# Substitutions in a minibinder against mouse CSL4

The target is mouse CSL4, a component of the exosome complex, which processes and degrades RNA. The binding site consists mostly of loops near its amino terminus, bordered by a strand and a helix.

Target sequence: MAPPVRYCIPGERLCNLEEGSPGSGTYTRHGYIFSSLAGCLMKTSENGAVPVVSVMRETESQLLPDVGAVVTCKVSSINSRFAKVHILYVGSTPLKNAFRGTIRKEDIRATEKDKVEIYKSFRPGDIVLAKVISLGDAQSNYLLTTAENELGVVVAHSESGVQMVPISWCEMQCPKTHTKEFRKVARVQPEFLQT

Starting binder, 91 residues: SALDAILMEGRYMKENLGDTIKFIKEFNKEQGERMLKVWKERRKMLKPDYKEQKKKIKSKKSEQAVEALEDMIEMADFLIKLTKKRLKKLN

Computed backbone of the complex, before any changes:
Amino acid sequence: MAPPVRYCIPGERLCNLEEGSPGSGTYTRHGYIFSSLAGCLMKTSENGAVPVVSVMRETESQLLPDVGAVVTCKVSSINSRFAKVHILYVGSTPLKNAFRGTIRKEDIRATEKDKVEIYKSFRPGDIVLAKVISLGDAQSNYLLTTAENELGVVVAHSESGVQMVPISWCEMQCPKTHTKEFRKVARVQPEFLQT
Amino acid sequence: SALDAILMEGRYMKENLGDTIKFIKEFNKEQGERMLKVWKERRKMLKPDYKEQKKKIKSKKSEQAVEALEDMIEMADFLIKLTKKRLKKLN
């Protein structure tokens, strides 16, 4: 279950500017960050940066990824063990603050997990449909899966910069050069393809 | 400017009063006790600002800032009372 929610009120001092960076729902005065809203405290950080401190209204906090939620992500980096992503949407709803997520090698496919290779599944910049399986530490690094046929890469660009077309569950093709690239492709209902 | 900040803070508090009341109704004992300290600190900081600005009324904007400070102090007093009432129900 998620960690306890910290409620904030307008005018509440949250931290100094050495400890954090002001995000949405906050304002700064005299070297401190204050809440501008009655809402829930959120801290998000990227590698090596001070955390961005935000306050979100309760209605906006219901848009946070929860276990079982389907999310839309952009791949930021990959290595041999996992893909790091930024969560941009929960369902069809865009998030004001992107959240960080990780897709582990063992969570890419349901079958043949020992044969899965990250670089044949995702590339930086890919748009990926995934499902939340864990909220991570303090909701700052969500654990995601694409181990369902409906999940995986939905938008990818070829090396030439052209948006590719899926040709199978594991390959996409550049329509300009006809070059094929491996991806873990999300299965889309053929009758309801979306452009 | 300091006057703009006061007006902004007053607007934030007023716009969020309903949500704040909702939160207070949902607090557990630990949350309520922490937030009572927060409301009291907020009120404590507003009172000197109010006295200083009232002495310095020089413009329509400074009059608006004094009104905003009065409203914020009244809201803080209300929220303190509401939080104390909530805490009594939790005992």

The site offers nonpolar surface at target Tyr7, Ile9, Pro10, Tyr27 and Ala38, with charged groups at Glu12, Arg13, Arg29, Arg57 and Glu58. The binder meets it mainly with two helices. All structures and changes in binding described here come from a prediction model, not from laboratory measurement. Each mutant is made from the running best and compared with it.

## Asparagine 16 to glycine and valine 38 to isoleucine

This pair is predicted to be tolerated, and the starting design remains the running best. In the first helix, binder Asn16 rests against target Pro10, Leu37 and Ala38 and hydrogen bonds to Arg57 and the backbone of Ser36 and Ala38. Glycine gives up nearly all of this, while binder Ile38 keeps valine's partners. Binder Asp19 gains a backbone hydrogen bond with target Tyr7, but the contacts do not explain why the losses cost so little.

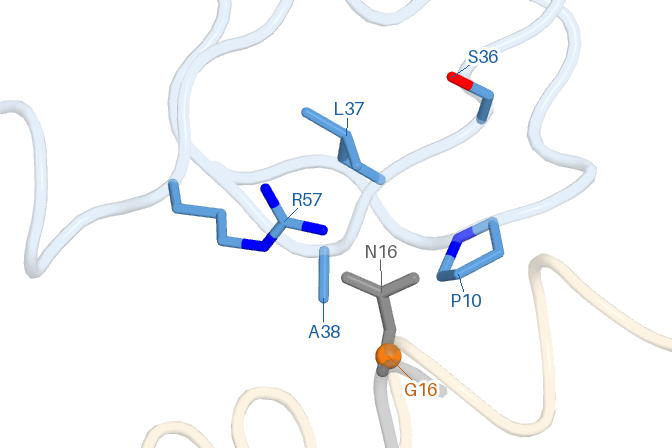
Asparagine 16 (gray) to glycine (orange), with target Pro10, Ser36, Leu37, Ala38 and Arg57 in blue. Dashes in these pictures mark polar contacts in a single prediction; the discussion ignores those that don't recur across predictions.

## Alanine 2 to glutamate

Predicted binding is stronger, and the substitution is carried forward. At the start of the first helix, alanine only grazes target Arg29. The longer, negatively charged glutamate forms a salt bridge with that arginine, which probably accounts for the gain.

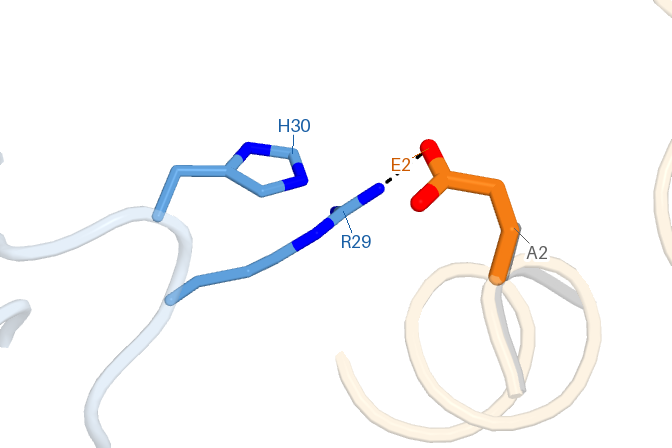
Alanine 2 to glutamate, with target Arg29 and His30.

## Valine 38 to isoleucine

On its own, this substitution is predicted to weaken binding, so valine stays. Either side chain reaches from the second helix to target Ile9 and Glu12. With isoleucine, however, binder Asn16 loses its packing against target Ala38, and binder Arg42 leaves target Gly11. The extra carbon may disturb how the helices settle.

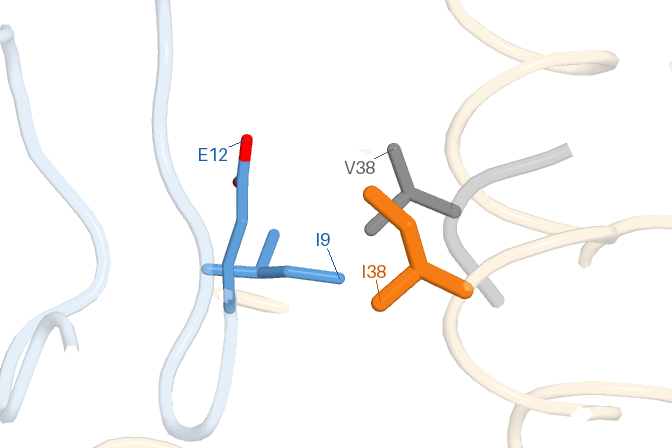
Valine 38 to isoleucine, with target Ile9 and Glu12.

## Glutamate 26 to lysine

The modelled interface improves, and this mutant becomes the running best. Late in the first helix, binder Glu26 lies near another negative charge, target Glu58. Lysine turns that likely repulsion into a salt bridge, and also lies against target Tyr7 and hydrogen bonds to it.

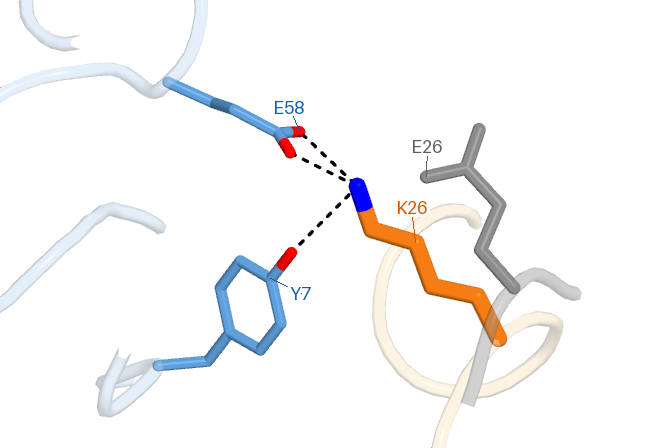
Glutamate 26 to lysine, with target Tyr7 and Glu58.

## Alanine 5 to tyrosine

Predicted binding is probably weaker, and the mutant is set aside. Tyrosine keeps this first-helix position in contact with target Arg29 and adds a hydrogen bond to the backbone of target Thr28. Farther along, binder Phe23 loses target Ala38, Gly39 and Glu58, suggesting that the bulky ring displaces the helix.

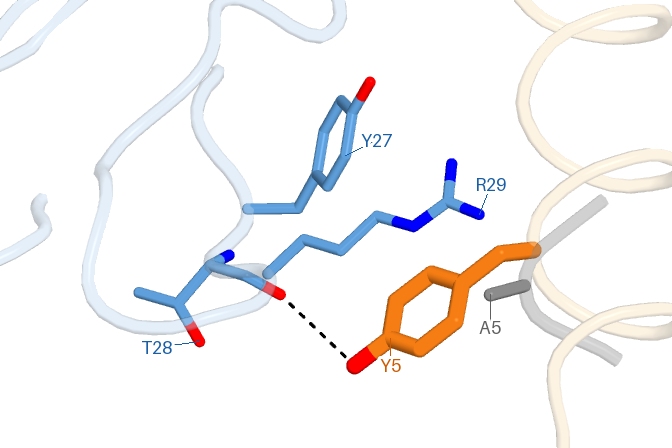
Alanine 5 to tyrosine, with target Tyr27, Thr28 and Arg29.

## Tyrosine 12 to threonine

The substitution is computed to be neutral and is not kept. Midway along the first helix, tyrosine lies against target Tyr27 and Ser36, which threonine scarcely reaches. The binder shifts, losing contacts that include its Glu2 salt bridge, while its Ile6, Thr20 and Phe23 meet target Arg29, Pro10 and Ile9, respectively. These gains may offset the losses.

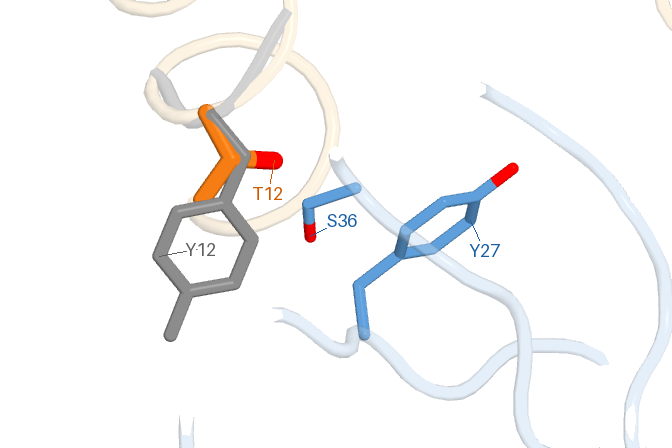
Tyrosine 12 to threonine, with target Tyr27 and Ser36 and the old binder overlaid on the new pose.

## Glutamine 31 to glutamate

Predicted binding is about the same, and glutamine stays. Both side chains lean on target Tyr7 from the second helix. Their shapes are similar and the new charge forms no salt bridge, which may explain the indifference.

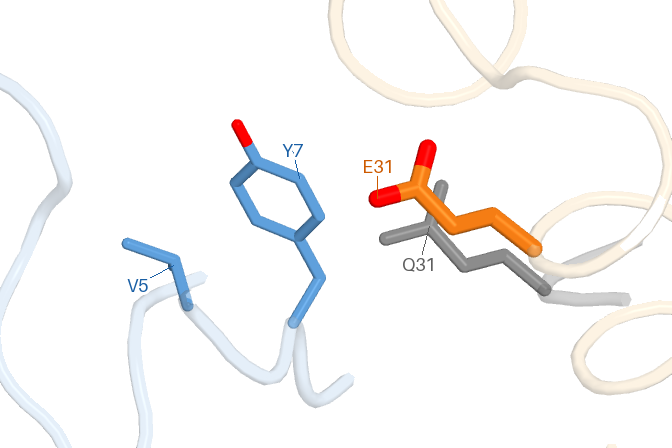
Glutamine 31 to glutamate, with target Val5 and Tyr7.

## Threonine 20 to phenylalanine and phenylalanine 27 to tyrosine

Together these are predicted to be severely damaging, and neither is kept. Beforehand, binder Thr20 in the first helix brushes target Ile9, Pro10 and Ala38, while binder Phe27 in the following loop contacts target Tyr7. The mutant cannot be placed reliably on the target. A ring at position 20 might crowd the interface, but the two substitutions cannot be judged separately.

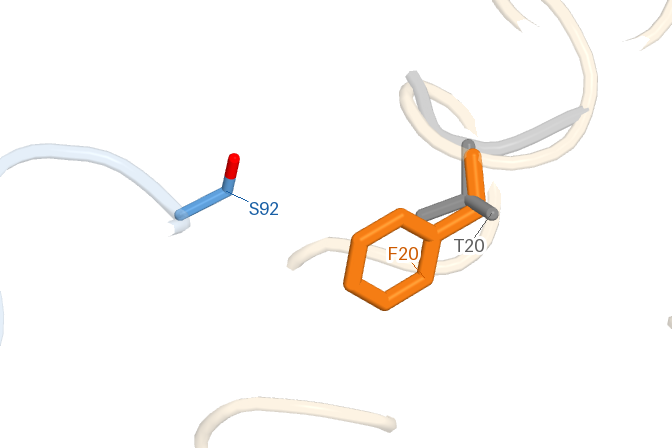
Threonine 20 to phenylalanine, with target Ser92 and the old binder overlaid on the new pose.

## Tyrosine 12 to phenylalanine and phenylalanine 23 to isoleucine

The modelled interface holds about level, leaving the running best unchanged. Binder Phe12 keeps target Tyr27 and Ser36 without needing a hydroxyl. On the same helix, the smaller Ile23 retains target Tyr7 and Ala38 but gives up Gly39 and Glu58. Elsewhere, hydrogen bonds form at binder Glu2 and Gln31 and break at Asn16 and Arg34, perhaps an even trade.

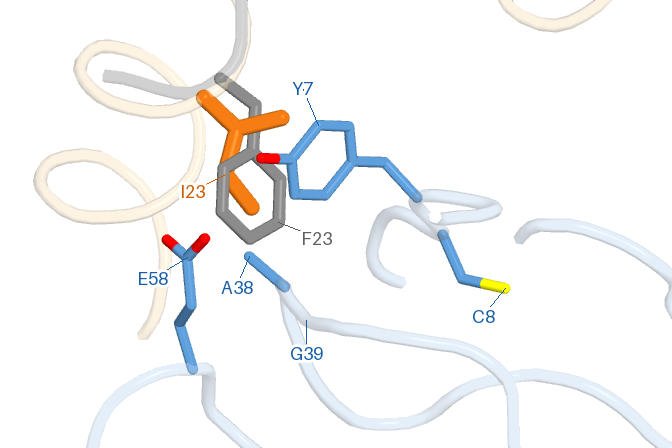
Phenylalanine 23 to isoleucine, with target Tyr7, Ala38, Gly39 and Glu58.

## Methionine 35 to tryptophan

This second-helix substitution is computed to be unfavorable and is dropped. Methionine sits against target Ile9, whereas tryptophan meets target Tyr7 and Cys8. The large ring may push aside neighboring binder Arg34, which loses its salt bridge to target Glu12 and its hydrogen bond to the target Tyr7 backbone.

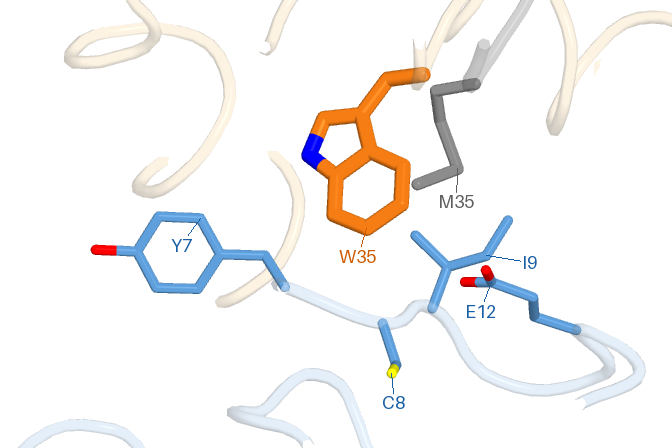
Methionine 35 to tryptophan, with target Tyr7, Cys8, Ile9 and Glu12.

## Glutamate 9 to methionine

Predicted binding is weaker, so glutamate remains. From the first helix, binder Glu9 hydrogen bonds to target Tyr27 and forms a salt bridge with target Arg29. Methionine still touches both but makes neither polar interaction, which suggests that the carboxylate matters beyond the space it fills.

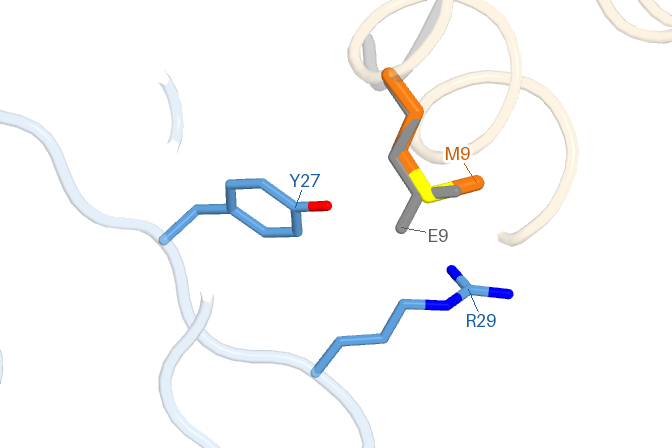
Glutamate 9 to methionine, with target Tyr27 and Arg29.

## Methionine 8 to tyrosine

The modelled interface deteriorates sharply, and the mutant is discarded. Both side chains contact target Tyr27, but packing changes along the first helix. Binder Ala5, Tyr12 and Asn16 lose target Arg29, Tyr27 and Pro10, respectively, while binder Thr20 and Phe23 gain contacts around target Pro10. The rigid ring may fit poorly where flexible methionine can adapt.

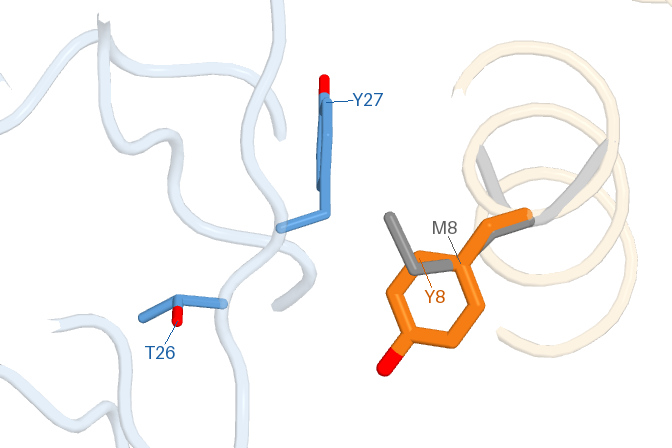
Methionine 8 to tyrosine, with target Thr26 and Tyr27 and the old binder overlaid on the new pose.

## Tyrosine 12 to leucine and phenylalanine 23 to isoleucine

This pair is predicted to be slightly advantageous and is carried forward. Binder Leu12 preserves contact with target Tyr27 and Ser36, and binder Ile23 again keeps target Tyr7 and Ala38. Binder Gln31 gains a hydrogen bond to the target Val5 backbone, and binder Met35 moves from target Ile9 to Tyr7. The earlier Ile23 mutant differs only in having Phe12, so leucine may fit marginally better in this setting.

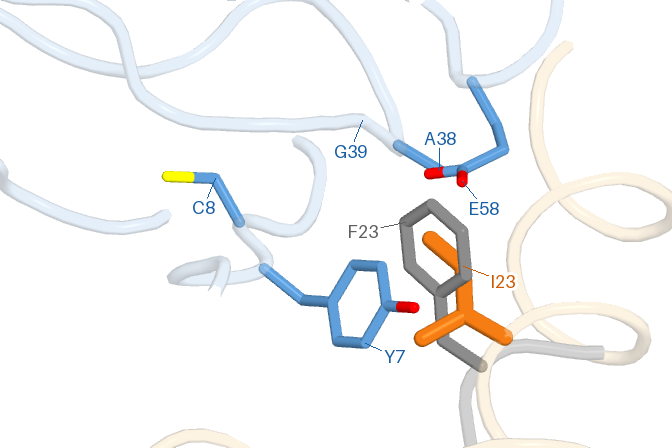
Phenylalanine 23 to isoleucine, with target Tyr7, Cys8, Ala38, Gly39 and Glu58.

## Glutamate 9 to methionine, arginine 42 to glutamine and serine 59 to asparagine

The combination is predicted to weaken binding and is not kept. Binder Met9 again lacks the polar links to target Tyr27 and Arg29, and now lies against target Pro10 and Gly11. In the second helix, Gln42 trades arginine's contact with target Gly11 for a hydrogen bond to the Pro10 backbone. Binder loop position 59 makes no lasting contact in either form. Losing Glu9 is a plausible cause, since that alone is unfavorable, though the others may contribute.

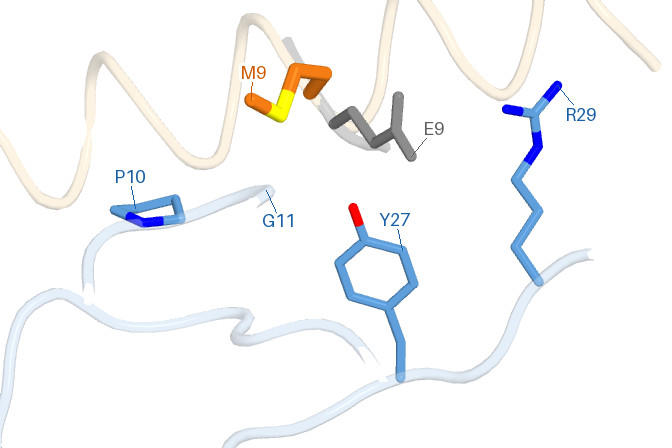
Glutamate 9 to methionine, with target Pro10, Gly11, Tyr27 and Arg29.

## Alanine 5 to isoleucine, leucine 12 to tyrosine and tryptophan 39 to leucine

These substitutions are predicted to strengthen binding, and all three enter the running best. Each keeps its partners: binder Ile5 meets target Arg29, the restored Tyr12 meets target Tyr27 and Ser36, and Leu39 in the second helix meets target Ile9. Binder Thr20 gains contact with target Ile9, and binder Lys26 hydrogen bonds to target Tyr7, although binder Gln31 and Met35 leave that ring. The overall fit may be better, but no single substitution can take the credit.

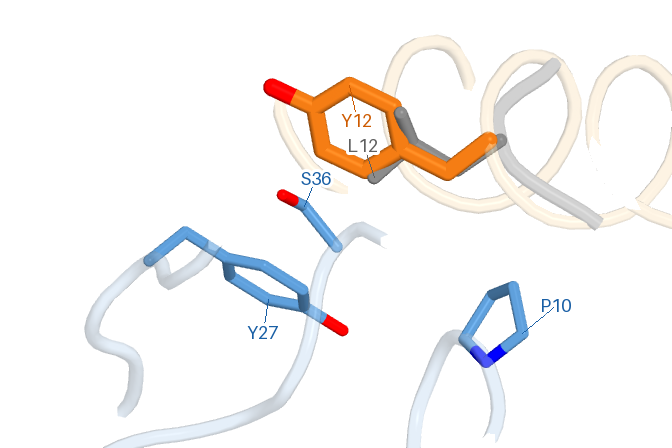
Leucine 12 to tyrosine, with target Pro10, Tyr27 and Ser36.

## Arginine 34 to alanine

This truncation is predicted to be tolerated, and the running best is unchanged. Binder Arg34 forms a salt bridge with target Glu12 and a hydrogen bond to the target Tyr7 backbone, but also presses against positively charged target Arg6. Alanine makes no persistent contact, so attraction and repulsion may disappear together.

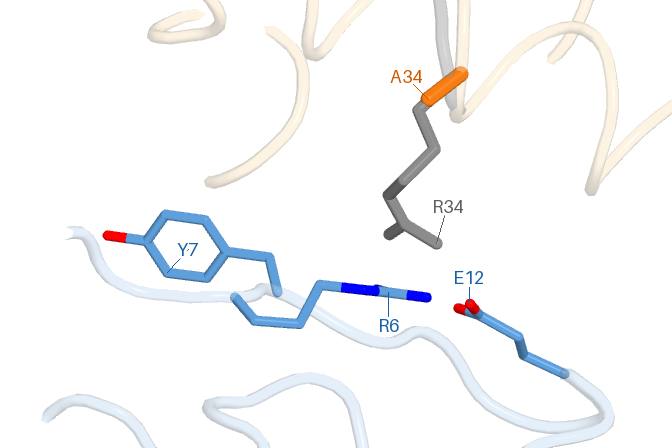
Arginine 34 to alanine, with target Arg6, Tyr7 and Glu12.

## Arginine 34 to isoleucine

Predicted binding is weaker, and arginine stays. Isoleucine only skims target Arg6, yet losing arginine's bonds cannot be the whole reason, because alanine loses them too. Here binder Thr20 also leaves target Ile9, and binder Lys26 approaches the like charge of target Lys96. The branched side chain may alter how the binder sits.

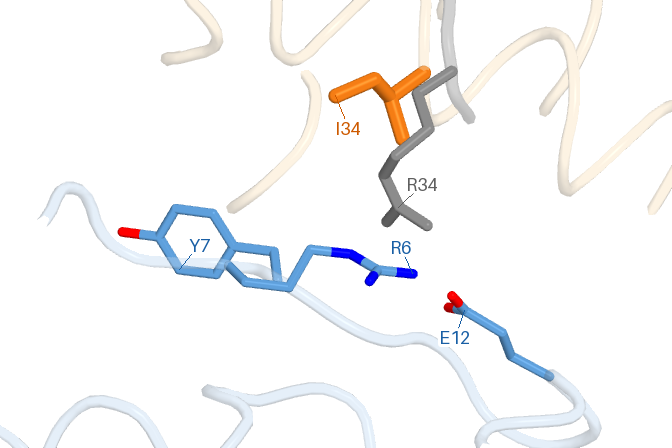
Arginine 34 to isoleucine, with target Arg6, Tyr7 and Glu12.

## Phenylalanine 27 to leucine

The substitution is computed to be slightly favorable and is kept. Like phenylalanine, leucine reaches from the binder's loop to target Tyr7. Binder Gln31 now regains contact with that ring, possibly because the smaller side chain leaves it room.

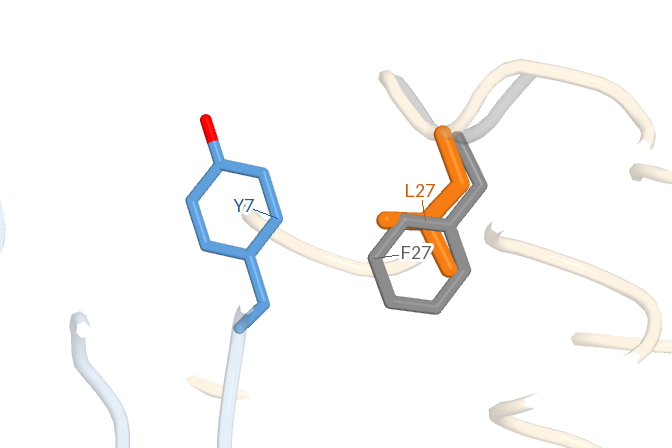
Phenylalanine 27 to leucine, with target Tyr7.

## Isoleucine 5 to glutamate and isoleucine 23 to serine

Predicted binding is far weaker, and the pair is rejected. Binder Glu5 adds a salt bridge to target Arg29, while Ser23 keeps target Tyr7 but loses Ala38. Binder Met8, Glu9 and Thr20 also lose packing against target Tyr27, Arg29 and Ile9, respectively. Replacing two nonpolar side chains may loosen the first helix's hold, though their separate effects are unknown.

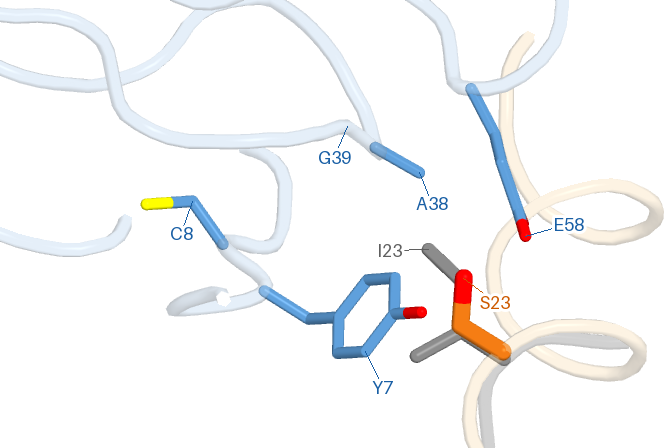
Isoleucine 23 to serine, with target Tyr7, Ala38, Gly39 and Glu58.

## The resulting design

The overall best design carries binder Glu2, Ile5, Ile23, Lys26, Leu27 and Leu39. Its predicted binding is far stronger than that of the start, and its interface is modelled with confidence.

Final sequence: SELDIILMEGRYMKENLGDTIKIIKKLNKEQGERMLKVLKERRKMLKPDYKEQKKKIKSKKSEQAVEALEDMIEMADFLIKLTKKRLKKLN

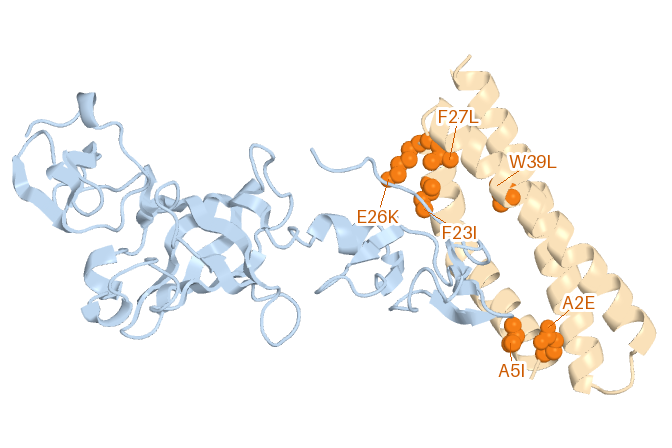
The final complex, with the target in pale blue, the binder in pale orange and side chains that differ from the start as orange spheres.

## What CSL4 wants from a binder

The predictions favor complementary charges along the binder's first helix: glutamates at positions 2 and 9 for target Arg29, and lysine at 26 for target Glu58. Between them, they favor flexible Met8 against target Tyr27 and accept several side chains at binder position 12. Isoleucines at binder positions 5 and 23 belong to favorable combinations, although neither is tested alone.

Around target Tyr7 and Ile9, the favored design uses moderately sized nonpolar side chains: binder Ile23, Leu27, Met35, Val38 and Leu39. Binder Asn16 and Arg34 look well connected, yet mutants with glycine and alanine at those respective positions are predicted to be tolerated, so contacts alone do not establish importance.

The predictions disfavor large aromatic rings at binder positions 8 and 35, and probably at 5, as well as isoleucine at 34 or 38 and methionine in place of Glu9. They strongly disfavor pairing binder Phe20 with Tyr27, or binder Glu5 with Ser23.